# Antibody mutations against the tail terminator

Target, the tail terminator: MSTPAEEGYNTRLITGVGQLLDDEGIGVFATTGTYAADAWAVFIGLTPDQPDRAITLMTYPVEDTDLTSMITGLQVRFRGQRDPREVENTSDAVYNLLHMREHYRLNDVPVNLSWRQSGAWMGQDQNQRIERVENFYLRTERESPHLKL

Starting antibody Fv, numbered sequentially along each chain: VH: EVQLQESGPSLVKPSQTLSLTCSVTGDSVTRNFWSWIRKFPGNKLEYMGYIDNLGETDYHPSLKSRISITRDTSKNQYYLQLNSVTTEDTATYYCARNEFDYWGQGTSVTVSS VL: DIVLTQSPATLSVTPGDSVSLSCRASQSVSTLLHWYQQKSHESPRLLIKYASERMSGIPSRFSGSGSGTDFTLSINSVETEDFGMYFCQQLFNYPFTFGGGTKLEIK

Here is the predicted structure of the unmutated complex.
Amino acid sequence: MSTPAEEGYNTRLITGVGQLLDDEGIGVFATTGTYAADAWAVFIGLTPDQPDRAITLMTYPVEDTDLTSMITGLQVRFRGQRDPREVENTSDAVYNLLHMREHYRLNDVPVNLSWRQSGAWMGQDQNQRIERVENFYLRTERESPHLKL
Amino acid sequence: EVQLQESGPSLVKPSQTLSLTCSVTGDSVTRNFWSWIRKFPGNKLEYMGYIDNLGETDYHPSLKSRISITRDTSKNQYYLQLNSVTTEDTATYYCARNEFDYWGQGTSVTVSS
Amino acid sequence: DIVLTQSPATLSVTPGDSVSLSCRASQSVSTLLHWYQQKSHESPRLLIKYASERMSGIPSRFSGSGSGTDFTLSINSVETEDFGMYFCQQLFNYPFTFGGGTKLEIK
Repeated sequence: MSTPAEEGYNTRLITGVGQLLDDEGIGVFATTGTYAADAWAVFIGLTPDQPDRAITLMTYPVEDTDLTSMITGLQVRFRGQRDPREVENTSDAVYNLLHMREHYRLNDVPVNLSWRQSGAWMGQDQNQRIERVENFYLRTERESPHLKL
Repeated sequence: EVQLQESGPSLVKPSQTLSLTCSVTGDSVTRNFWSWIRKFPGNKLEYMGYIDNLGETDYHPSLKSRISITRDTSKNQYYLQLNSVTTEDTATYYCARNEFDYWGQGTSVTVSS
Repeated sequence: DIVLTQSPATLSVTPGDSVSLSCRASQSVSTLLHWYQQKSHESPRLLIKYASERMSGIPSRFSGSGSGTDFTLSINSVETEDFGMYFCQQLFNYPFTFGGGTKLEIK
């Protein structure tokens, strides 16, 4: 057993996204790893080889200043089977959930506004699974010892 | 093994339409995304667009008014048409699978009067 | 359009040297950046996808790193077969722009 520090900002934010997708029925954000045959599994960081339908989340810095107000990027990778429409439908659901959404919280991180910055098709992998990536920008409030209000 | 090969004219006059063919073996044009890329003199590469496994297309915005990518599933080929060419369209043209893991050898096209 | 600036434009080395090639983006492209090799009279060959994922069949002397705006392709102990052009490409947003290339040549 450990005495971990509290989860950091990026961990709280990204797990908040994963939970939001699960709460909205878009994907399954499970710690046990069991997924229904037609479910979209939600992962953080790396996309496992299975299941075929996956949503993988990653954060990255976009605007870091001396202020607590900042922009964090959210990369959302969608991998589906051979029909691009299932990938489009799932990515559209995420778009409808996040684009121009104001004043909400992701695992206690305040998000003042989120919006889609970009989206593109990546093609197919060797198993003919179609990939799409969308990037959202999240304007948040982050607490840190050296930041100013 | 996937192989792609471009074919078409090496010389096209300004204002005409450039038409190129990509012949695909080892894969099906109906099972993957297929793209066109060109390399200008001076080693500048430009992604032009793709046709997807269902036959839908998306194009570079600067080319959208004059480009067309189509396919013929019975011949396992896909095509580039670029209308109203100018000397600035002189380049080596490549077809590629859209994951960019397989490329054709390229075909050199000069636009000159 | 997202501009990718590669440096240096030319890099002259002796086989066995280790080198680093730079690609800088005009805005963040997350990790959505590919590296290509193109030898004389050949088509481009994908080396590294998504900044750091080496393609199957690419020698382990090639590695990629970076995220955001600054990316590096490293070649440990350059071999004679490695000379040629190297390009980066961003896949963050359409159009998928390429860098201007770095020429790796024998000293």

All structures and binding outcomes here are computed predictions, not measurements.

## Light Phe92Gln

Problem: What's the verdict on light Phe92Gln?

Solution: Unfavourable, with much weaker predicted binding. In CDR-L3, Phe92 rests against target Gln117, Ser118 and Asn135, and its backbone hydrogen-bonds to Ser118. The variant has no reliable pose. Glutamine could keep that backbone bond, so the ring's broad surface is probably what matters.

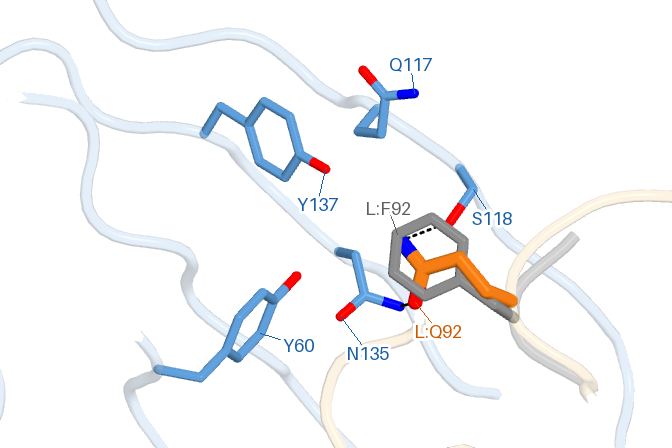
Light Phe92Gln near target Gln117, Ser118 and Asn135, with the old side chain gray, the new one orange and target residues blue. The close-ups each come from a single predicted structure, whose polar contacts are dashed; the text counts only contacts that most of the models share.

## Light Tyr94Phe

Problem: Would light Tyr94Phe make a stronger or weaker candidate?

Solution: Far weaker, the prediction suggests. Tyr94 lies against target Ala120 and hydrogen-bonds to the backbone of target Trp121. The variant cannot be placed confidently. Only the hydroxyl is removed, which points to that bond as important.

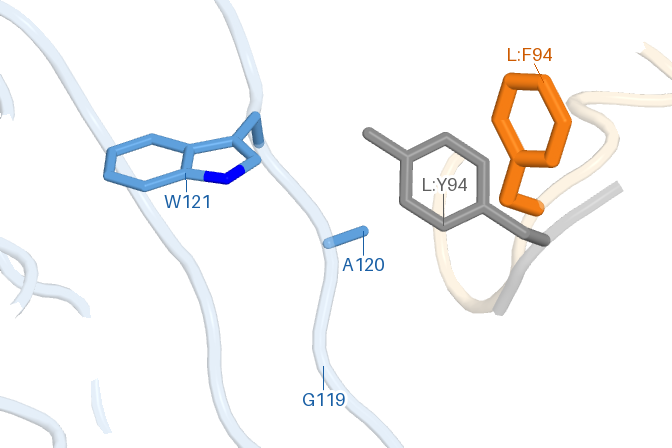
Light Tyr94Phe beside target Ala120 and Trp121.

## Heavy Arg31Glu

Problem: How does heavy Arg31Glu stack up against the working design?

Solution: Ahead of it in predicted binding. In CDR-H1, Arg31 makes only a backbone hydrogen bond to target Gln124. Glu31 keeps it and adds a salt bridge to target Arg82, plausibly turning like-charge repulsion into attraction. This becomes the working design.

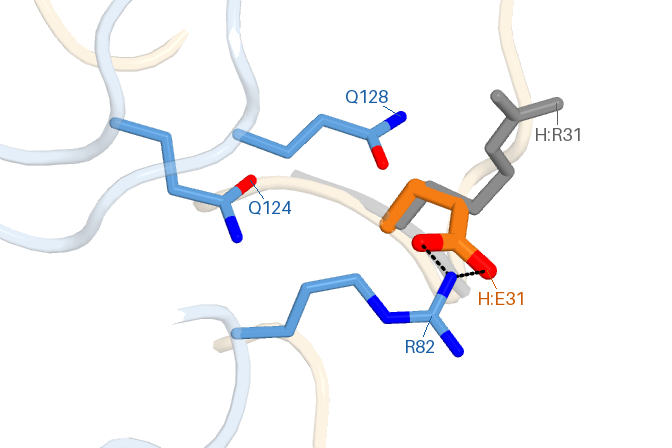
Heavy Arg31Glu with target Arg82 and Gln124.

## Light Tyr50Asn

Problem: Does light Tyr50Asn improve binding over the working design?

Solution: No, predicted binding declines sharply. Tyr50, in CDR-L2, leans on target Arg77 and Met122 and hydrogen-bonds to target Glu131. No dependable pose emerges for the variant. Asparagine is probably too short to replace those contacts.

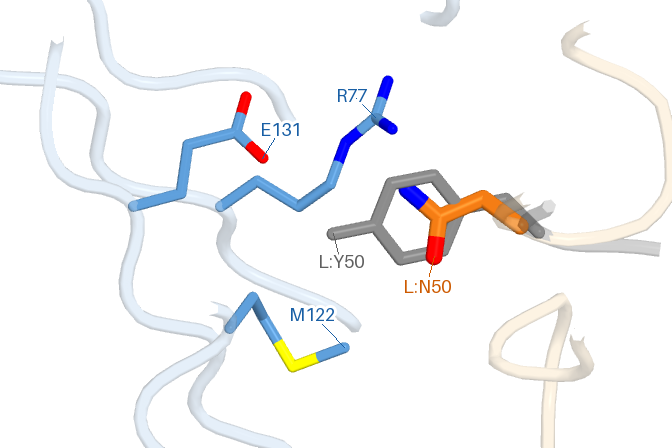
Light Tyr50Asn near target Arg77, Met122 and Glu131.

## Light Leu91Ala, Tyr94Ser and Phe96Lys

Problem: What's the likely effect of combining light Leu91Ala, Tyr94Ser and Phe96Lys?

Solution: A large predicted loss in binding. Leu91 touches target Met122, while Tyr94 and Phe96 cover target Ala120, and Tyr94 bonds to the target's Trp121 backbone. The variant's pose is uncertain. Shrinking two side chains and putting a charge beside nonpolar surface could each hurt, but their effects cannot be separated.

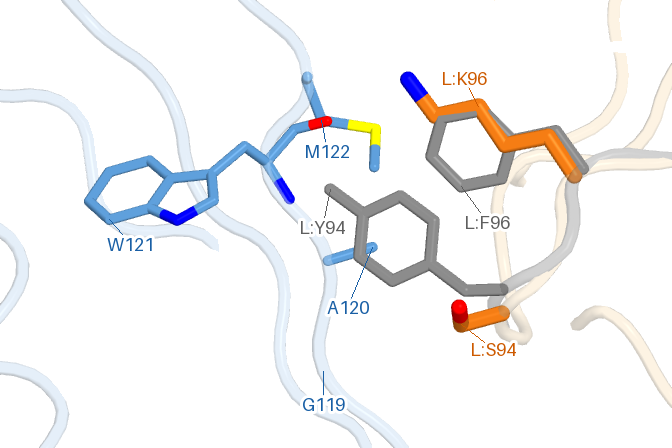
Light Tyr94Ser and Phe96Lys, overlaid on the earlier design's pose, near target Ala120 and Trp121.

## Light Ser30Asn

Problem: What's the verdict on light Ser30Asn?

Solution: Strongly unfavourable for predicted binding. Ser30, in CDR-L1, sits against target Tyr60 and hydrogen-bonds to target Gln75. The variant finds no convincing pose. Asparagine also forms hydrogen bonds, but may be too bulky here.

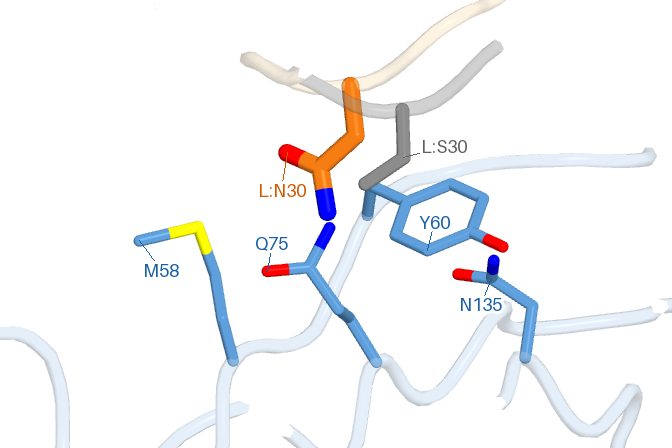
Light Ser30Asn beside target Tyr60 and Gln75.

## Heavy Asn53Lys

Problem: Would heavy Asn53Lys make a stronger or weaker candidate?

Solution: Stronger, by the prediction. In the working design's CDR-H2, Asn53 only rests on target Pro84. Lys53 instead hydrogen-bonds to target Gln124 and the target's Arg82 backbone, and lies along target Ile130. Its long chain and terminal amine seem to reach partners that asparagine cannot engage together. The mutation is kept.

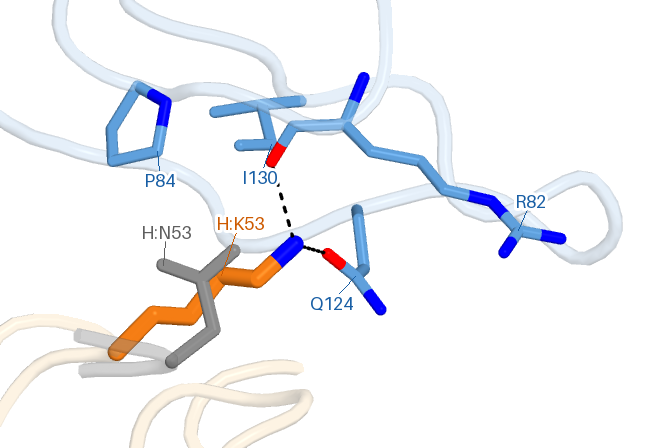
Heavy Asn53Lys among target Arg82, Pro84, Gln124 and Ile130.

## Heavy Phe33His and Asn98Asp, light Thr31Ile

Problem: How does a variant with heavy Phe33His, heavy Asn98Asp and light Thr31Ile stack up?

Solution: Far behind the working design in predicted binding. Phe33 contacts target Trp121, Gly123 and Ile130, Asn98 grazes target Met122 and Gly123, and Thr31 meets target Met58. The variant cannot be positioned reliably. Added polarity against a largely nonpolar patch may hurt, though no single mutation can be blamed.

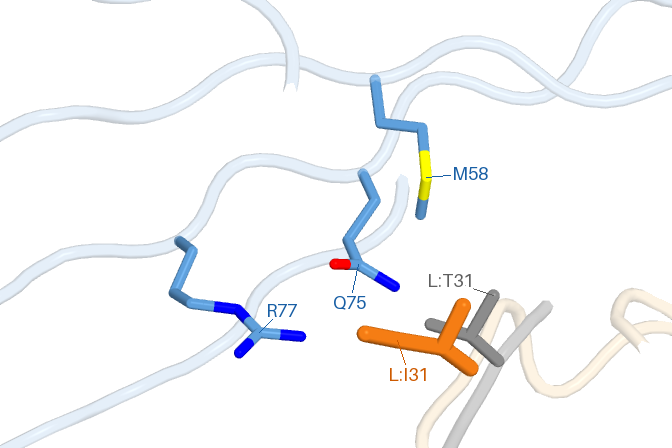
Light Thr31Ile, overlaid on the earlier design's pose, near target Met58, Gln75 and Arg77.

## Heavy Asn32Phe and Asn98Tyr, light Leu91Val

Problem: Do heavy Asn32Phe, heavy Asn98Tyr and light Leu91Val together improve binding?

Solution: Yes, predicted binding improves. Where Asn98 in CDR-H3 only skims the surface, Tyr98 covers target Trp121, Met122 and Gly123 and hydrogen-bonds to the Trp121 backbone. Phe32 and Val91 keep their predecessors' contacts with target Gln124 and Met122, respectively. Packing is lost between heavy Phe33 and target Ile130, heavy Glu99 and target Gln124, and light Thr31 and target Met58. Fuller coverage of the target strand may explain the gain, but no mutation is tested alone. All three join the working design.

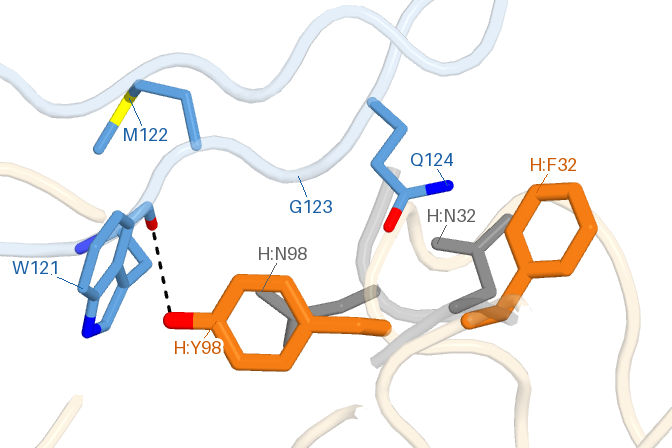
Heavy Asn98Tyr and Asn32Phe along target Trp121, Met122, Gly123 and Gln124.

## Light Phe96Met

Problem: What's the likely effect of light Phe96Met?

Solution: A predicted loss in binding. Phe96 presses on target Ala120, whereas Met96 holds no consistent target contact. Both are hydrophobic, so the ring's rigid shape probably helps.

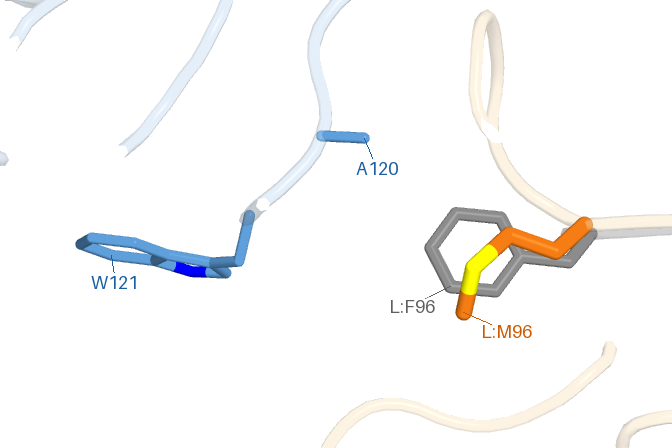
Light Phe96Met near target Ala120 and Trp121.

## Heavy Tyr50Arg

Problem: What's the verdict on heavy Tyr50Arg?

Solution: Unfavourable, with far weaker predicted binding. This CDR-H2 tyrosine only brushes target Trp121, yet the variant has no trustworthy pose. So light a contact does not explain the loss; the new charge may disturb nearby packing.

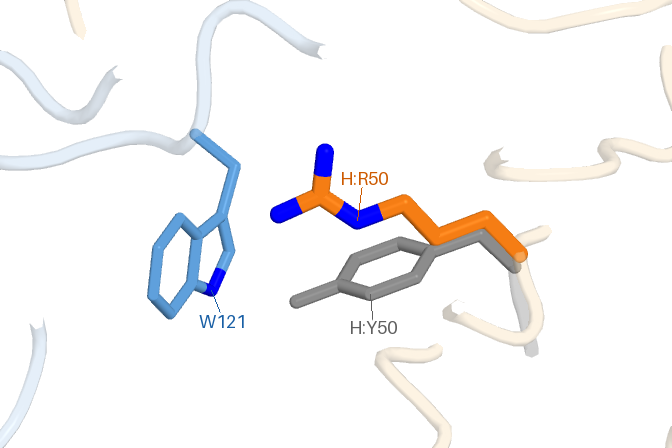
Heavy Tyr50Arg, overlaid on the earlier design's pose, beside target Trp121.

## Light Tyr50His, Val91Ile and Phe96Tyr

Problem: Would light Tyr50His, Val91Ile and Phe96Tyr make a stronger or weaker candidate?

Solution: Much weaker, as modelled. His50 keeps the contact with target Met122, and Tyr96 the one with target Ala120. Val91 sits against Met122, but Ile91 only grazes it and Ala120, while light Leu32 gains contact with Met122. These modest shifts neither account for the large drop nor single out a mutation.

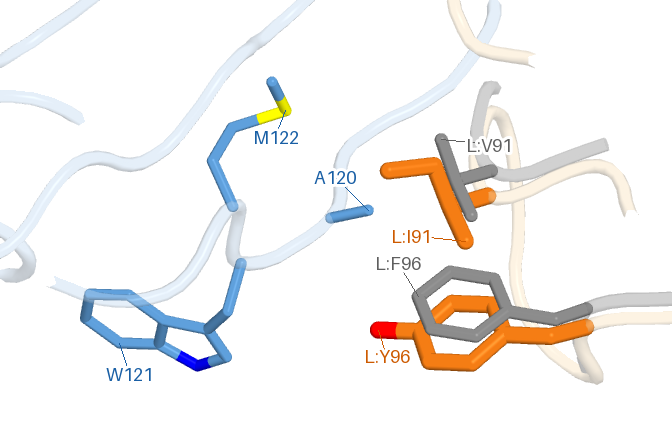
Light Phe96Tyr and Val91Ile near target Ala120 and Met122.

## Heavy Lys53Asn

Problem: How does heavy Lys53Asn stack up against the working design?

Solution: Far behind it in predicted binding. Asn53 keeps the bond to the target's Arg82 backbone and returns to target Pro84, but loses lysine's contacts with target Gln124 and Ile130. Heavy Glu31 also loses its bond to Gln124, and heavy Tyr98 its contact with target Gly123. Heavy Phe32 picks up Gly123 and Ile130, apparently without compensating. The reversal supports lysine's value here.

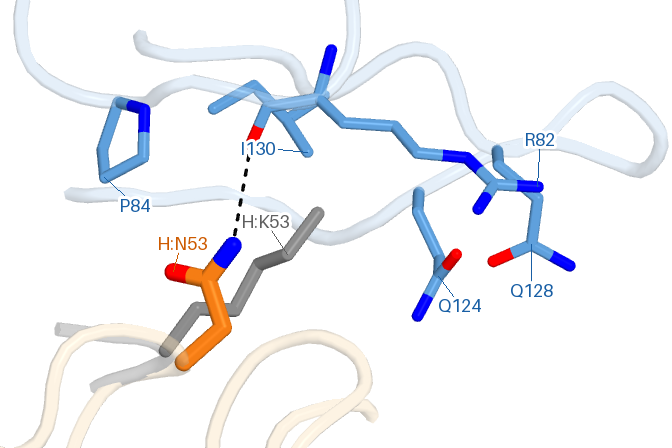
Heavy Lys53Asn among target Arg82, Pro84, Gln124 and Ile130.

## Light Asn93Pro

Problem: Does light Asn93Pro improve binding over the working design?

Solution: No, predicted binding falls steeply. Pro93 touches target Ser118 as Asn93 does, but other light-chain contacts shift. Phe92 trades target Gln117 for Gly119 and Met122, Ser30 leaves target Tyr60, and Leu32 replaces Tyr50 against target Met122. Proline's constrained backbone may reshape CDR-L3 and alter how the chain sits.

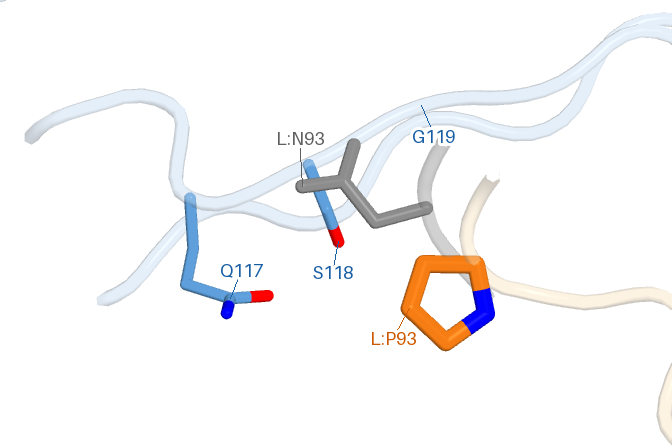
Light Asn93Pro beside target Gln117, Ser118 and Gly119.

## The resulting design

The best design carries heavy Arg31Glu, Asn32Phe, Asn53Lys and Asn98Tyr with light Leu91Val. It has a confidently modelled interface and far better predicted binding than the start.

Its sequence: VH: EVQLQESGPSLVKPSQTLSLTCSVTGDSVTEFFWSWIRKFPGNKLEYMGYIDKLGETDYHPSLKSRISITRDTSKNQYYLQLNSVTTEDTATYYCARYEFDYWGQGTSVTVSS VL: DIVLTQSPATLSVTPGDSVSLSCRASQSVSTLLHWYQQKSHESPRLLIKYASERMSGIPSRFSGSGSGTDFTLSINSVETEDFGMYFCQQVFNYPFTFGGGTKLEIK

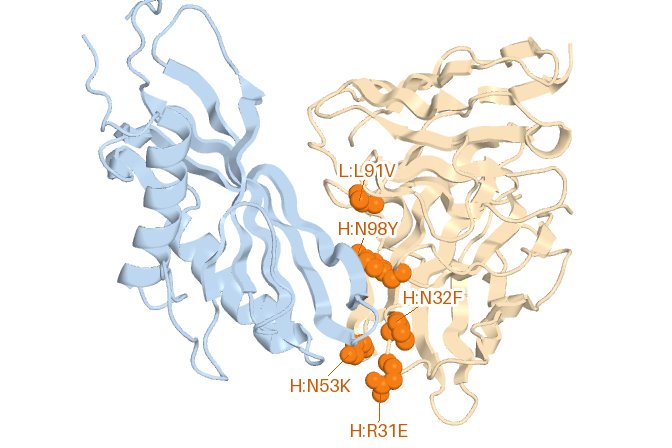
The final complex, with the target pale blue, the binder pale orange and side chains that differ from the start as orange spheres.

## What this target wants

The predictions favour covering the target stretch from Gln117 to Gln124, largely with aromatic rings: light Phe92 at Gln117 and Ser118, light Phe96 at Ala120, light Tyr50 at Met122, and heavy Phe33 and Tyr98 at Trp121. Heavy Phe32 and light Val91 add packing, though their benefit, like Tyr98's, is seen only in combination.

Around target Arg82 and Gln124, they favour an acid at heavy 31 and a long hydrogen-bond donor, lysine, at heavy 53. Near target Tyr60 and Gln75, they prefer a small serine at light 30.

They argue against replacing the light-chain rings with smaller or flexible side chains, putting arginine at heavy 50, or putting proline at light 93. They also favour keeping light Tyr94: its hydroxyl matters in the starting design, although its contacts are not evident in the final model.